Student: How does a nanobody grip a site where small hydrophobic patches lie among glutamates, a lysine and an arginine, so that nonpolar packing has to coexist with charges and hydrogen bonds? The target is a putative transcriptional regulator with C-terminal CBS domains from Alphaproteobacteria, possibly just one domain of it.

Target sequence: MDMRKLVGRNARKIREKAGLTQEQLAEISGFSQQYISGLEKGRRNPTIVTLYELASALRVNHVELVRPDEQD

Starting nanobody: EVQLVESGGGLVQPGGSLTLSCAASGFIFSENNMAWYRQAPGKKRELVAGIYLGGLIKYADSVKGRFTISRDNAKNSVYLQMNSLRAEDTAVYYCAAIVLIDEETGTLDIYWGQGTLVTVSS

Here is the predicted structure of the unmutated complex.
């Protein structure tokens, strides 16, 4: 299990369900669009605090960003 | 209908203070994230401070220690206390609500006020 790719898939799924573009998520979270894009591609290793902030902006529990998905 | 009405802007000298207020209606205020943004001429709108459900407060680095966001759920209002103001803080300040519009999908929408001008000048 690659935790960075898992977080990336979860973040993308949650953002898309919320109806947000990456730019809109960047605007509401305060992170850059480049950071959001890299995170969703599994190219970032976010801190626990970063996950909490991102989840708060998306109005989900931060556990959802690390929840194992069924694609594996 | 979501409405956000900002007030409290004005002209202030460097080092001065202002309090911005935003009165909200048309959604369940206590269950949604609130934020202040600002836009200086020729620049993109930027997050100044967010107050998120669960108690998380986030500030832009440029305002940390000088600005304080707060909310009063009984009055459906969010505030921005601005201290030690600088010329670089000159901008139109916008109240924003990030509102959950579909609980099953988690769909969010962003609503903006009309803005209140803050000018910091000698």
């Amino acid at each position: 299990m690659d935790m960075r790719k898992l977080v990336g898939r979860n973040a993308r799924k949650i953002r898309e369900k919320a109806g947000l573009t990456q730019e809109q998520l960047a605007e509401i979270s305060g992170f850059s669009q480049q950071y959001i894009s890299g995170l969703e591609k599994g190219r970032r290793n976010p801190t626990i605090v970063t996950l909490y902030e991102l989840a708060s902006a998306l109005r989900v529990n931060h556990v959802e960003l690390v929840r194992p998905d069924e694609q594996d | 209908e979501v409405q956000l009405v900002e007030s409290g802007g004005g002209l202030v000298q460097p080092g001065g203070s202002l309090t911005l207020s935003c009165a909200a209606s048309g959604f369940i205020f206590s269950e949604n994230n609130m934020a202040w943004y600002r836009q200086a001429p020729g620049k993109k709108r930027e997050l100044v401070a967010g107050i998120y459900l669960g108690g998380l407060i986030k500030y832009a680095d440029s305002v940390k220690g000088r600005f304080t966001i707060s909310r009063d759920n009984a009055k459906n209002s969010v505030y921005l206390q601005m201290n030690s103001l600088r010329a670089e803080d000159t901008a139109v300040y916008y109240c924003a609500a990030i509102v959950l519009i579909d609980e099953e999908t988690g769909t969010l929408d962003i609503y903006w006020g009309q803005g209140t001008l803050v000018t910091v000048s000698s």

Tutor: Every effect we discuss rests on how a structure prediction model rates the interface, so structures and outcomes are computed, not measured. Numbering runs sequentially along each chain, without an antibody scheme.

Initially, CDR1 hydrogen-bonds to target Ser56 and Arg59, while CDR2 reaches target Ile28, Ser29, Tyr52, Glu53 and Ser56. CDR3 covers target Ala18, Ile28, Leu58 and Arg59, and the framework meets target Glu27 and Gly30.

Student: What happens in the first trial, Gly54 to Ser in CDR2?

Tutor: It ranks far worse than the start. The glycine only grazes target Tyr52, and the serine variant has no reliable pose, so contacts cannot explain the drop.

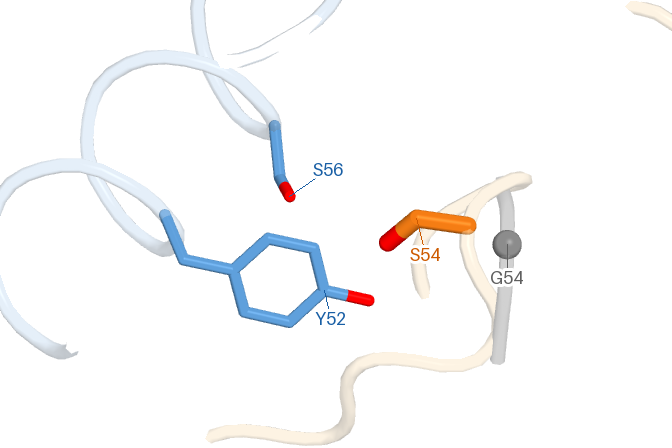
Gly54 to Ser near target Tyr52 and Ser56, with the old side chain gray, the new one orange and target residues blue. Only one of the repeated predictions is pictured each time, with dashes for its possible hydrogen bonds; only those that persist from model to model count as bonds in the text.

Student: What about the binder's own Tyr52 to Leu?

Tutor: That is predicted to bind far worse. The tyrosine hydrogen-bonds to the backbone of target Ile28 and rests against target Ser56. With leucine the complex is uncertain; perhaps a branched side chain cannot stand in for a flat ring.

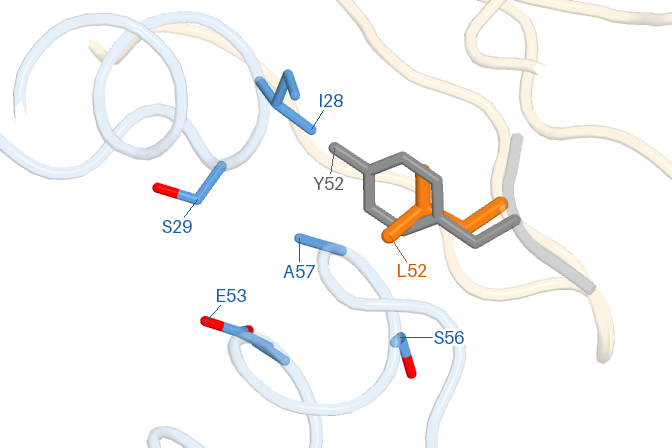
Binder Tyr52 to Leu, with target Ile28, Ser56 and Ala57.

Student: And Leu56 to Tyr, also in CDR2?

Tutor: It ranks far worse, so the start remains the working design. The leucine lies against target Tyr52 and Glu53. Tyrosine may be too bulky there, though no dependable pose shows it.

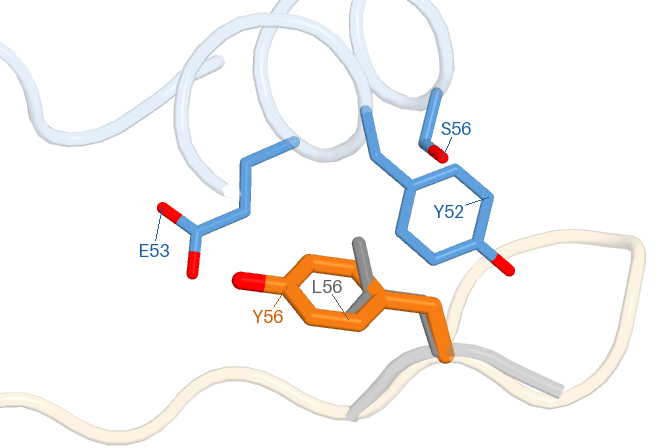
Leu56 to Tyr, with target Tyr52, Glu53 and Ser56.

Student: How does binder Tyr52 to Phe fare?

Tutor: It ranks better and becomes the working design. Removing the hydroxyl costs the bond to target Ile28, but the ring now covers target Ala57 as well as Ser56. Neighbours adjust: binder Asn33 bonds to the target's Ala57 backbone and binder Leu53 meets target Ser56 and Val60, while binder Asn32 loses its bond to target Arg59. Given the leucine result, the ring seems to be what matters.

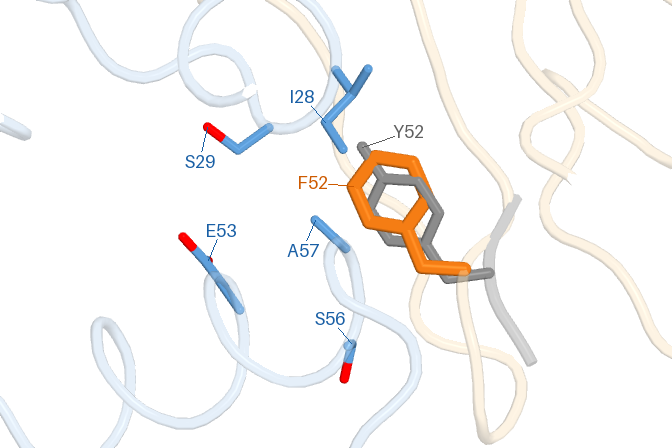
Binder Tyr52 to Phe, with target Ile28, Ser56 and Ala57.

Student: What does Thr107 to Val do in CDR3?

Tutor: It is expected to reduce affinity greatly. In this working design, the threonine hydrogen-bonds to the backbone of target Lys17. Valine has a similar shape without the hydroxyl, which might matter here, but the variant cannot be placed with confidence.

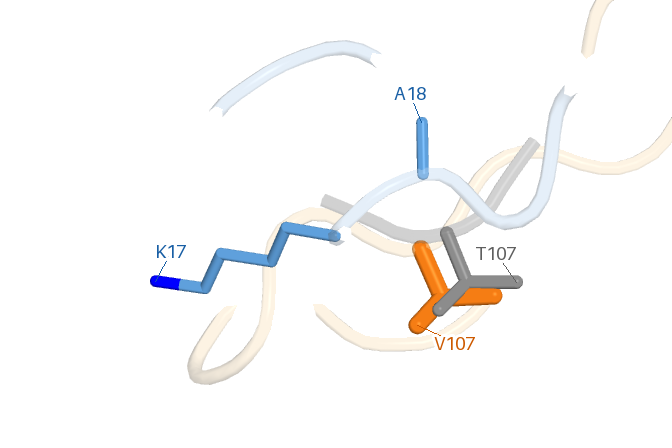
Thr107 to Val, with target Lys17 and Ala18.

Student: And binder Leu56 to His?

Tutor: That ranks worse. Histidine keeps the leucine's contacts with target Tyr52 and Glu53 but loses target Ser56, and binder Asn33 and Phe52 both let go of target Ala57. An aliphatic side chain apparently fits this helix face better than either ring tried.

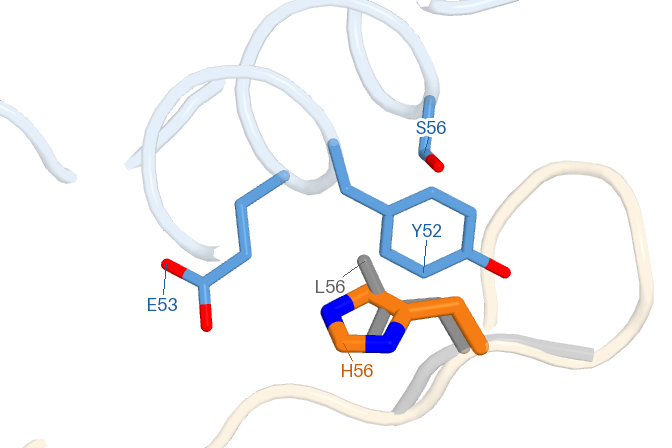
Leu56 to His, with target Tyr52, Glu53 and Ser56.

Student: What does Gly54 to Ser give in the present working design?

Tutor: Now it is predicted to bind better, and it is kept. Where glycine hardly reached the target, serine nestles against target Tyr52 and Ser56 and hydrogen-bonds to both. Binder Asn32 also regains its bond to target Arg59. Only binder Phe52 distinguishes this variant from the first trial's, so the serine's value depends on that neighbour.

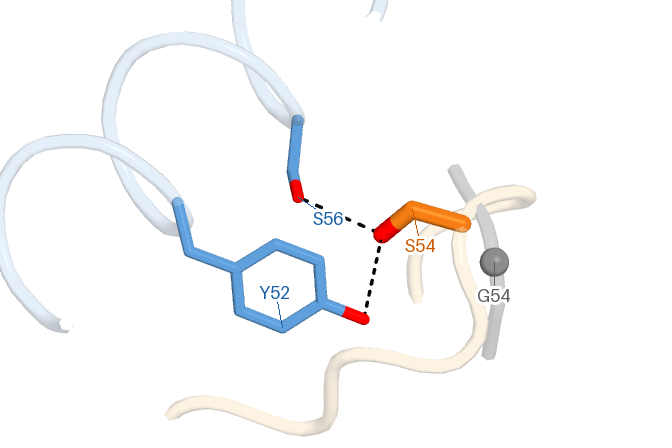
Gly54 to Ser, with target Tyr52 and Ser56.

Student: Suppose the binder takes Asn32 to Gln, Glu104 to Tyr, Gly106 to Leu and Leu108 to Tyr together?

Tutor: The combination ranks far worse and yields no trustworthy complex. Binder Leu108 normally sits among target Ala18, Leu20, Leu58 and Arg59, with a backbone bond to Ala18. Crowding that patch is a plausible cause, but no replacement is isolated.

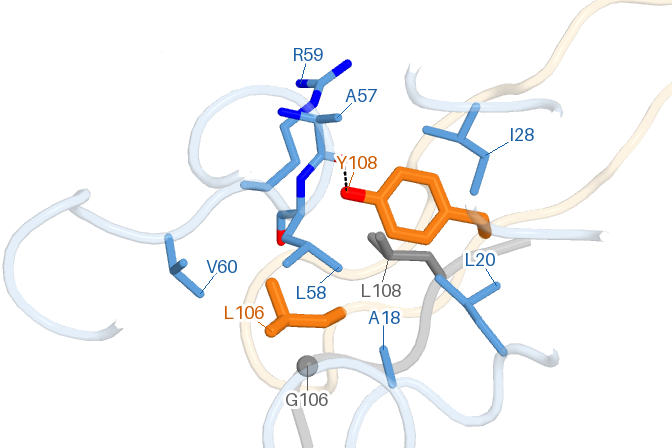
Leu108 to Tyr and Gly106 to Leu, with target Ala18, Leu20, Leu58 and Arg59.

Student: How about binder Ile28 to Thr, Leu53 to Val and Glu104 to Arg?

Tutor: Together they are expected to enhance affinity, and all carry forward. Valine settles against target Arg59, which the leucine only brushed. Binder position 28 has no lasting contact either way, and position 104 stays at the fringe of target Lys17. The valine offers the visible explanation, although the credit belongs to the set.

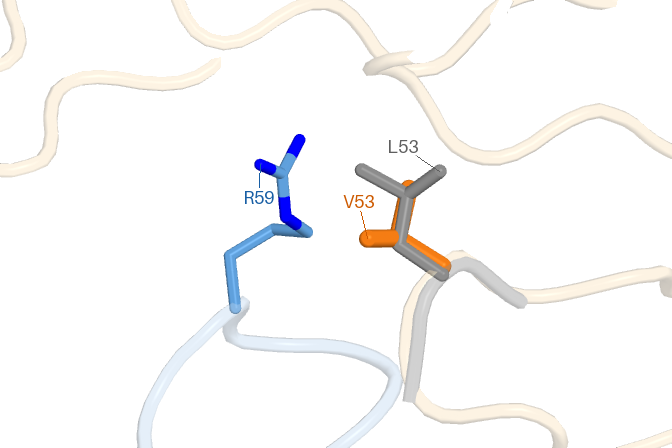
Leu53 to Val, with target Arg59.

Student: And binder Asn32 to Gln, Glu103 to Arg, Thr107 to Val and Asp109 to Arg?

Tutor: This set ranks better and becomes the working design. The contacts do not say why. Gln32 preserves the bond to target Arg59, positions 103 and 109 hold no steady contact, and position 107 still skims target Lys17 and Ala18. The threonine had already lost its bond to Lys17, which may be why valine is tolerated now.

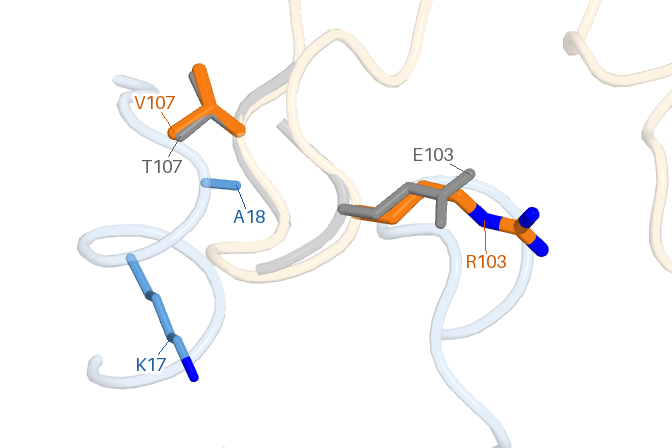
Thr107 to Val and Glu103 to Arg, with target Lys17 and Ala18.

Student: What follows from binder Gln32 to Glu, Phe52 to Asn and Val53 to Asp?

Tutor: Predicted binding is far worse. Glu32 forms a salt bridge with target Arg59 and Asn52 bonds to target Ser56, but the phenylalanine and valine packing disappears, and binder Ser54 loses its hold on target Tyr52. The new polar pairings, which must compete with water, probably cannot repay those losses.

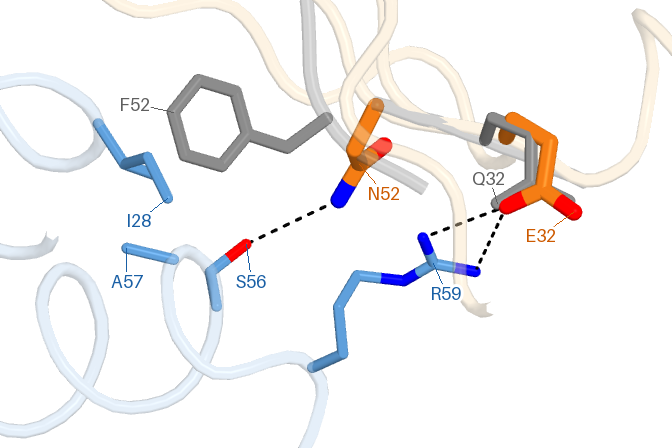
Phe52 to Asn and Gln32 to Glu, with target Ser56, Ala57 and Arg59.

Student: What about Lys58 to Tyr in CDR2?

Tutor: It ranks far worse, with no credible pose. The lysine makes a salt bridge with target Glu53 and a hydrogen bond to the backbone of target Ser29. A neutral, rigid tyrosine is unlikely to take over both jobs.

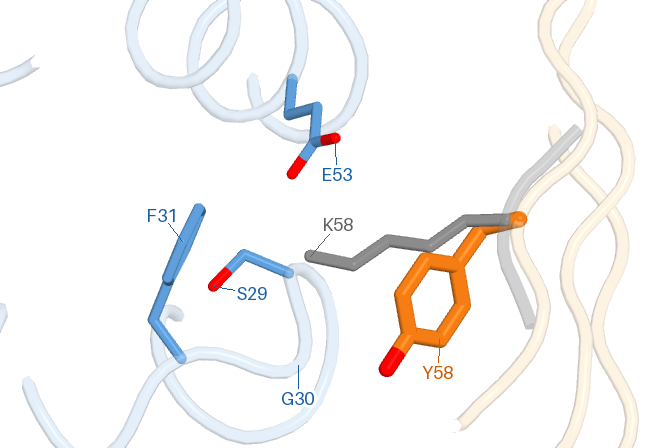
Lys58 to Tyr, with target Ser29 and Glu53.

Student: And Gly106 to Phe in CDR3?

Tutor: That is expected to reduce affinity. Glycine lightly touches target Lys17 and Ala18; the ring only brushes Ala18, and binder Leu100 comes off target Arg59. The loop may depend on glycine's flexibility.

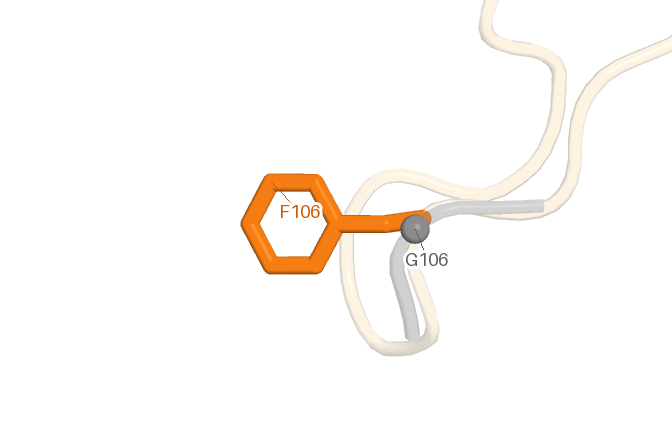
Gly106 to Phe in the binder.

Student: How does binder Val53 to Phe compare?

Tutor: It ranks far worse, even though the ring adds target Ser56 and Val60 to the valine's contact with Arg59. Meanwhile, binder Gln32 loses its bond to that arginine and binder Leu108 leaves target Leu20. Extra bulk may buy local contact at the expense of the wider fit.

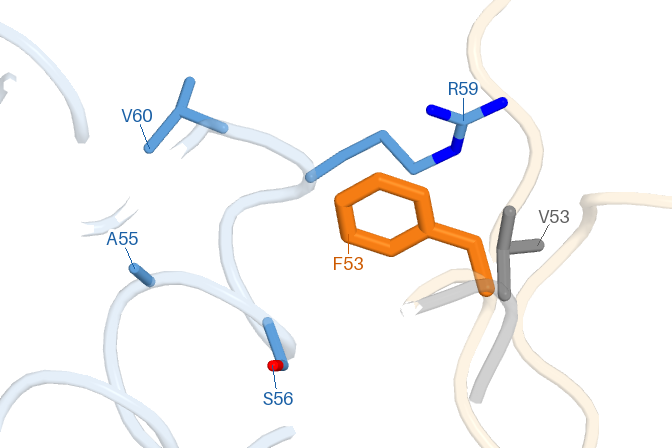
Val53 to Phe, with target Ser56, Arg59 and Val60.

Student: What of Thr105 to Trp, Leu108 to Ile and Ile110 to Tyr, all in CDR3?

Tutor: The variant is predicted to bind far worse. Beforehand, Thr105 scarcely meets target Lys17, whereas Leu108 fills the patch around target Ala18 and Ile110 leans on target Ile28. Disturbing those nonpolar contacts could be responsible, but the new arrangement is unresolved and the effects cannot be separated.

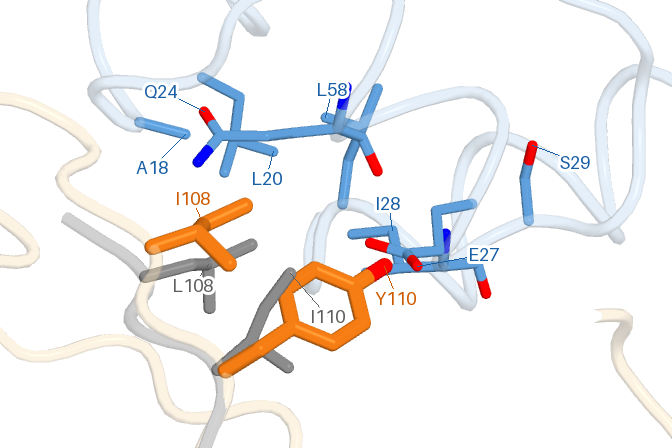
Leu108 to Ile and Ile110 to Tyr, with target Ala18, Leu20, Ile28 and Leu58.

Student: And binder Leu100 to Tyr?

Tutor: A large reduction in affinity is expected. Tyrosine lies along target Arg59 as leucine does and adds a bond to its backbone, yet binder Ile110 loses target Ile28. The larger residue may shift CDR3 out of place.

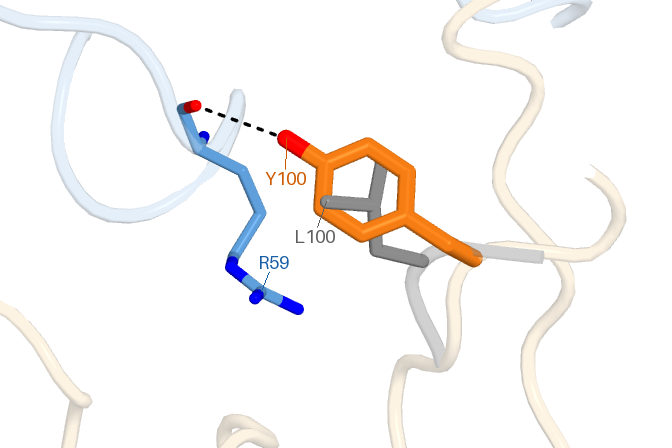
Leu100 to Tyr, with target Arg59.

Student: What happens with binder Ile110 to Arg?

Tutor: It ranks worse. Arginine retains the contact with target Ile28, reaches target Gln24 and forms a salt bridge with target Glu27, while binder Leu108 loses target Leu20. That glutamate already pairs with binder Arg45, so another positive partner may add little.

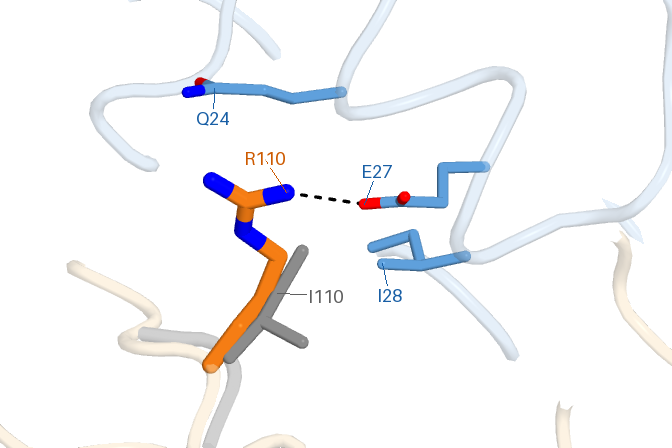
Ile110 to Arg, with target Gln24, Glu27 and Ile28.

Student: How about binder Glu31 to Trp, Lys58 to His and Leu108 to Phe?

Tutor: They rank far worse, leaving the pose uncertain. All alter residues engaged with the target: Glu31 bonds through its backbone to target Arg59, Lys58 pairs with target Glu53, and Leu108 occupies the hydrophobic patch. Any of them could contribute.

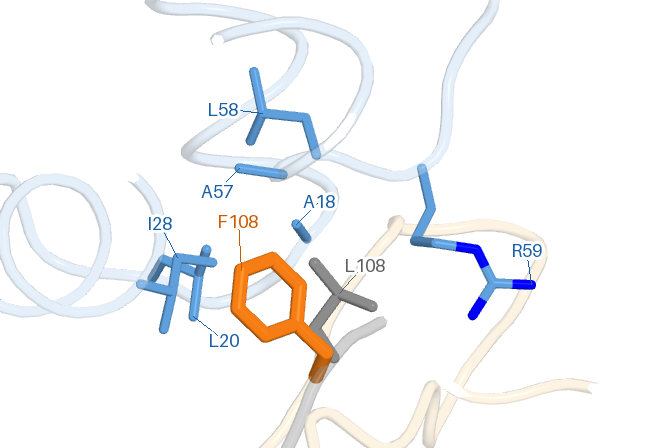
Leu108 to Phe, with target Ala18, Leu20, Leu58 and Arg59.

Student: And binder Val53 to Leu, Ile98 to Met, Gly106 to Lys and Leu108 to Tyr?

Tutor: This variant is predicted to bind far worse. Tyr108 keeps target Ala18 and Arg59 but loses Leu20 and Leu58, and position 98 trades target Ile28 for Arg59. Binder Leu53 and Leu100 do not pack against that arginine, and Lys106 stays peripheral. Poorer coverage of the target's hydrophobic residues is a likely cause, with no single replacement to blame.

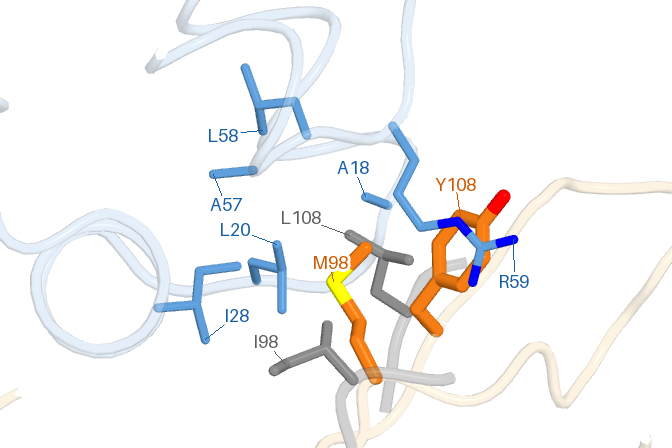
Leu108 to Tyr and Ile98 to Met, with target Ala18, Leu20, Ile28, Leu58 and Arg59.

Student: Which design is best overall?

Tutor: The working design from the tenth trial, which ranks far better than the start and has a confidently predicted interface. It carries Ile28 to Thr, Asn32 to Gln, Tyr52 to Phe, Leu53 to Val, Gly54 to Ser, Glu103 to Arg, Glu104 to Arg, Thr107 to Val and Asp109 to Arg.

Final sequence: EVQLVESGGGLVQPGGSLTLSCAASGFTFSEQNMAWYRQAPGKKRELVAGIFVSGLIKYADSVKGRFTISRDNAKNSVYLQMNSLRAEDTAVYYCAAIVLIDRRTGVLRIYWGQGTLVTVSS

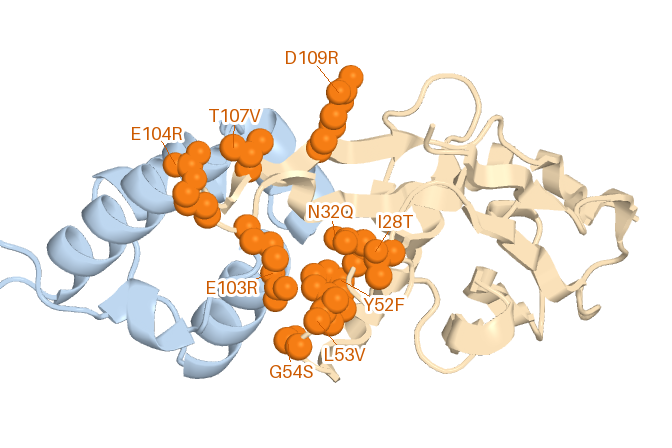
The final complex, with the target pale blue, the binder pale orange and side chains that differ from the start as orange spheres.

Student: So what does this target want from a binder?

Tutor: The predictions favor a closely fitted CDR2: phenylalanine at 52 over target Ser56 and Ala57, compact valine at 53 against target Arg59, leucine at 56 on target Tyr52, and lysine at 58 paired with target Glu53. Serine at binder 54 supplies hydrogen bonds, but helps only once Phe52 is present.

In CDR3 they favor aliphatic side chains, with Leu108 among target Ala18, Leu20 and Leu58, Leu100 on target Arg59, and Ile98 and Ile110 on target Ile28. Around these, CDR1 hydrogen-bonds to target Ser56 and Arg59, and framework Tyr37, Arg45 and Trp112, which no trial varies, meet target Glu27.

They argue against aromatic rings at binder positions 53, 56, 58, 100 and 106, and less directly at 108, which changes only in combinations. They also discourage giving up existing nonpolar packing for an extra salt bridge.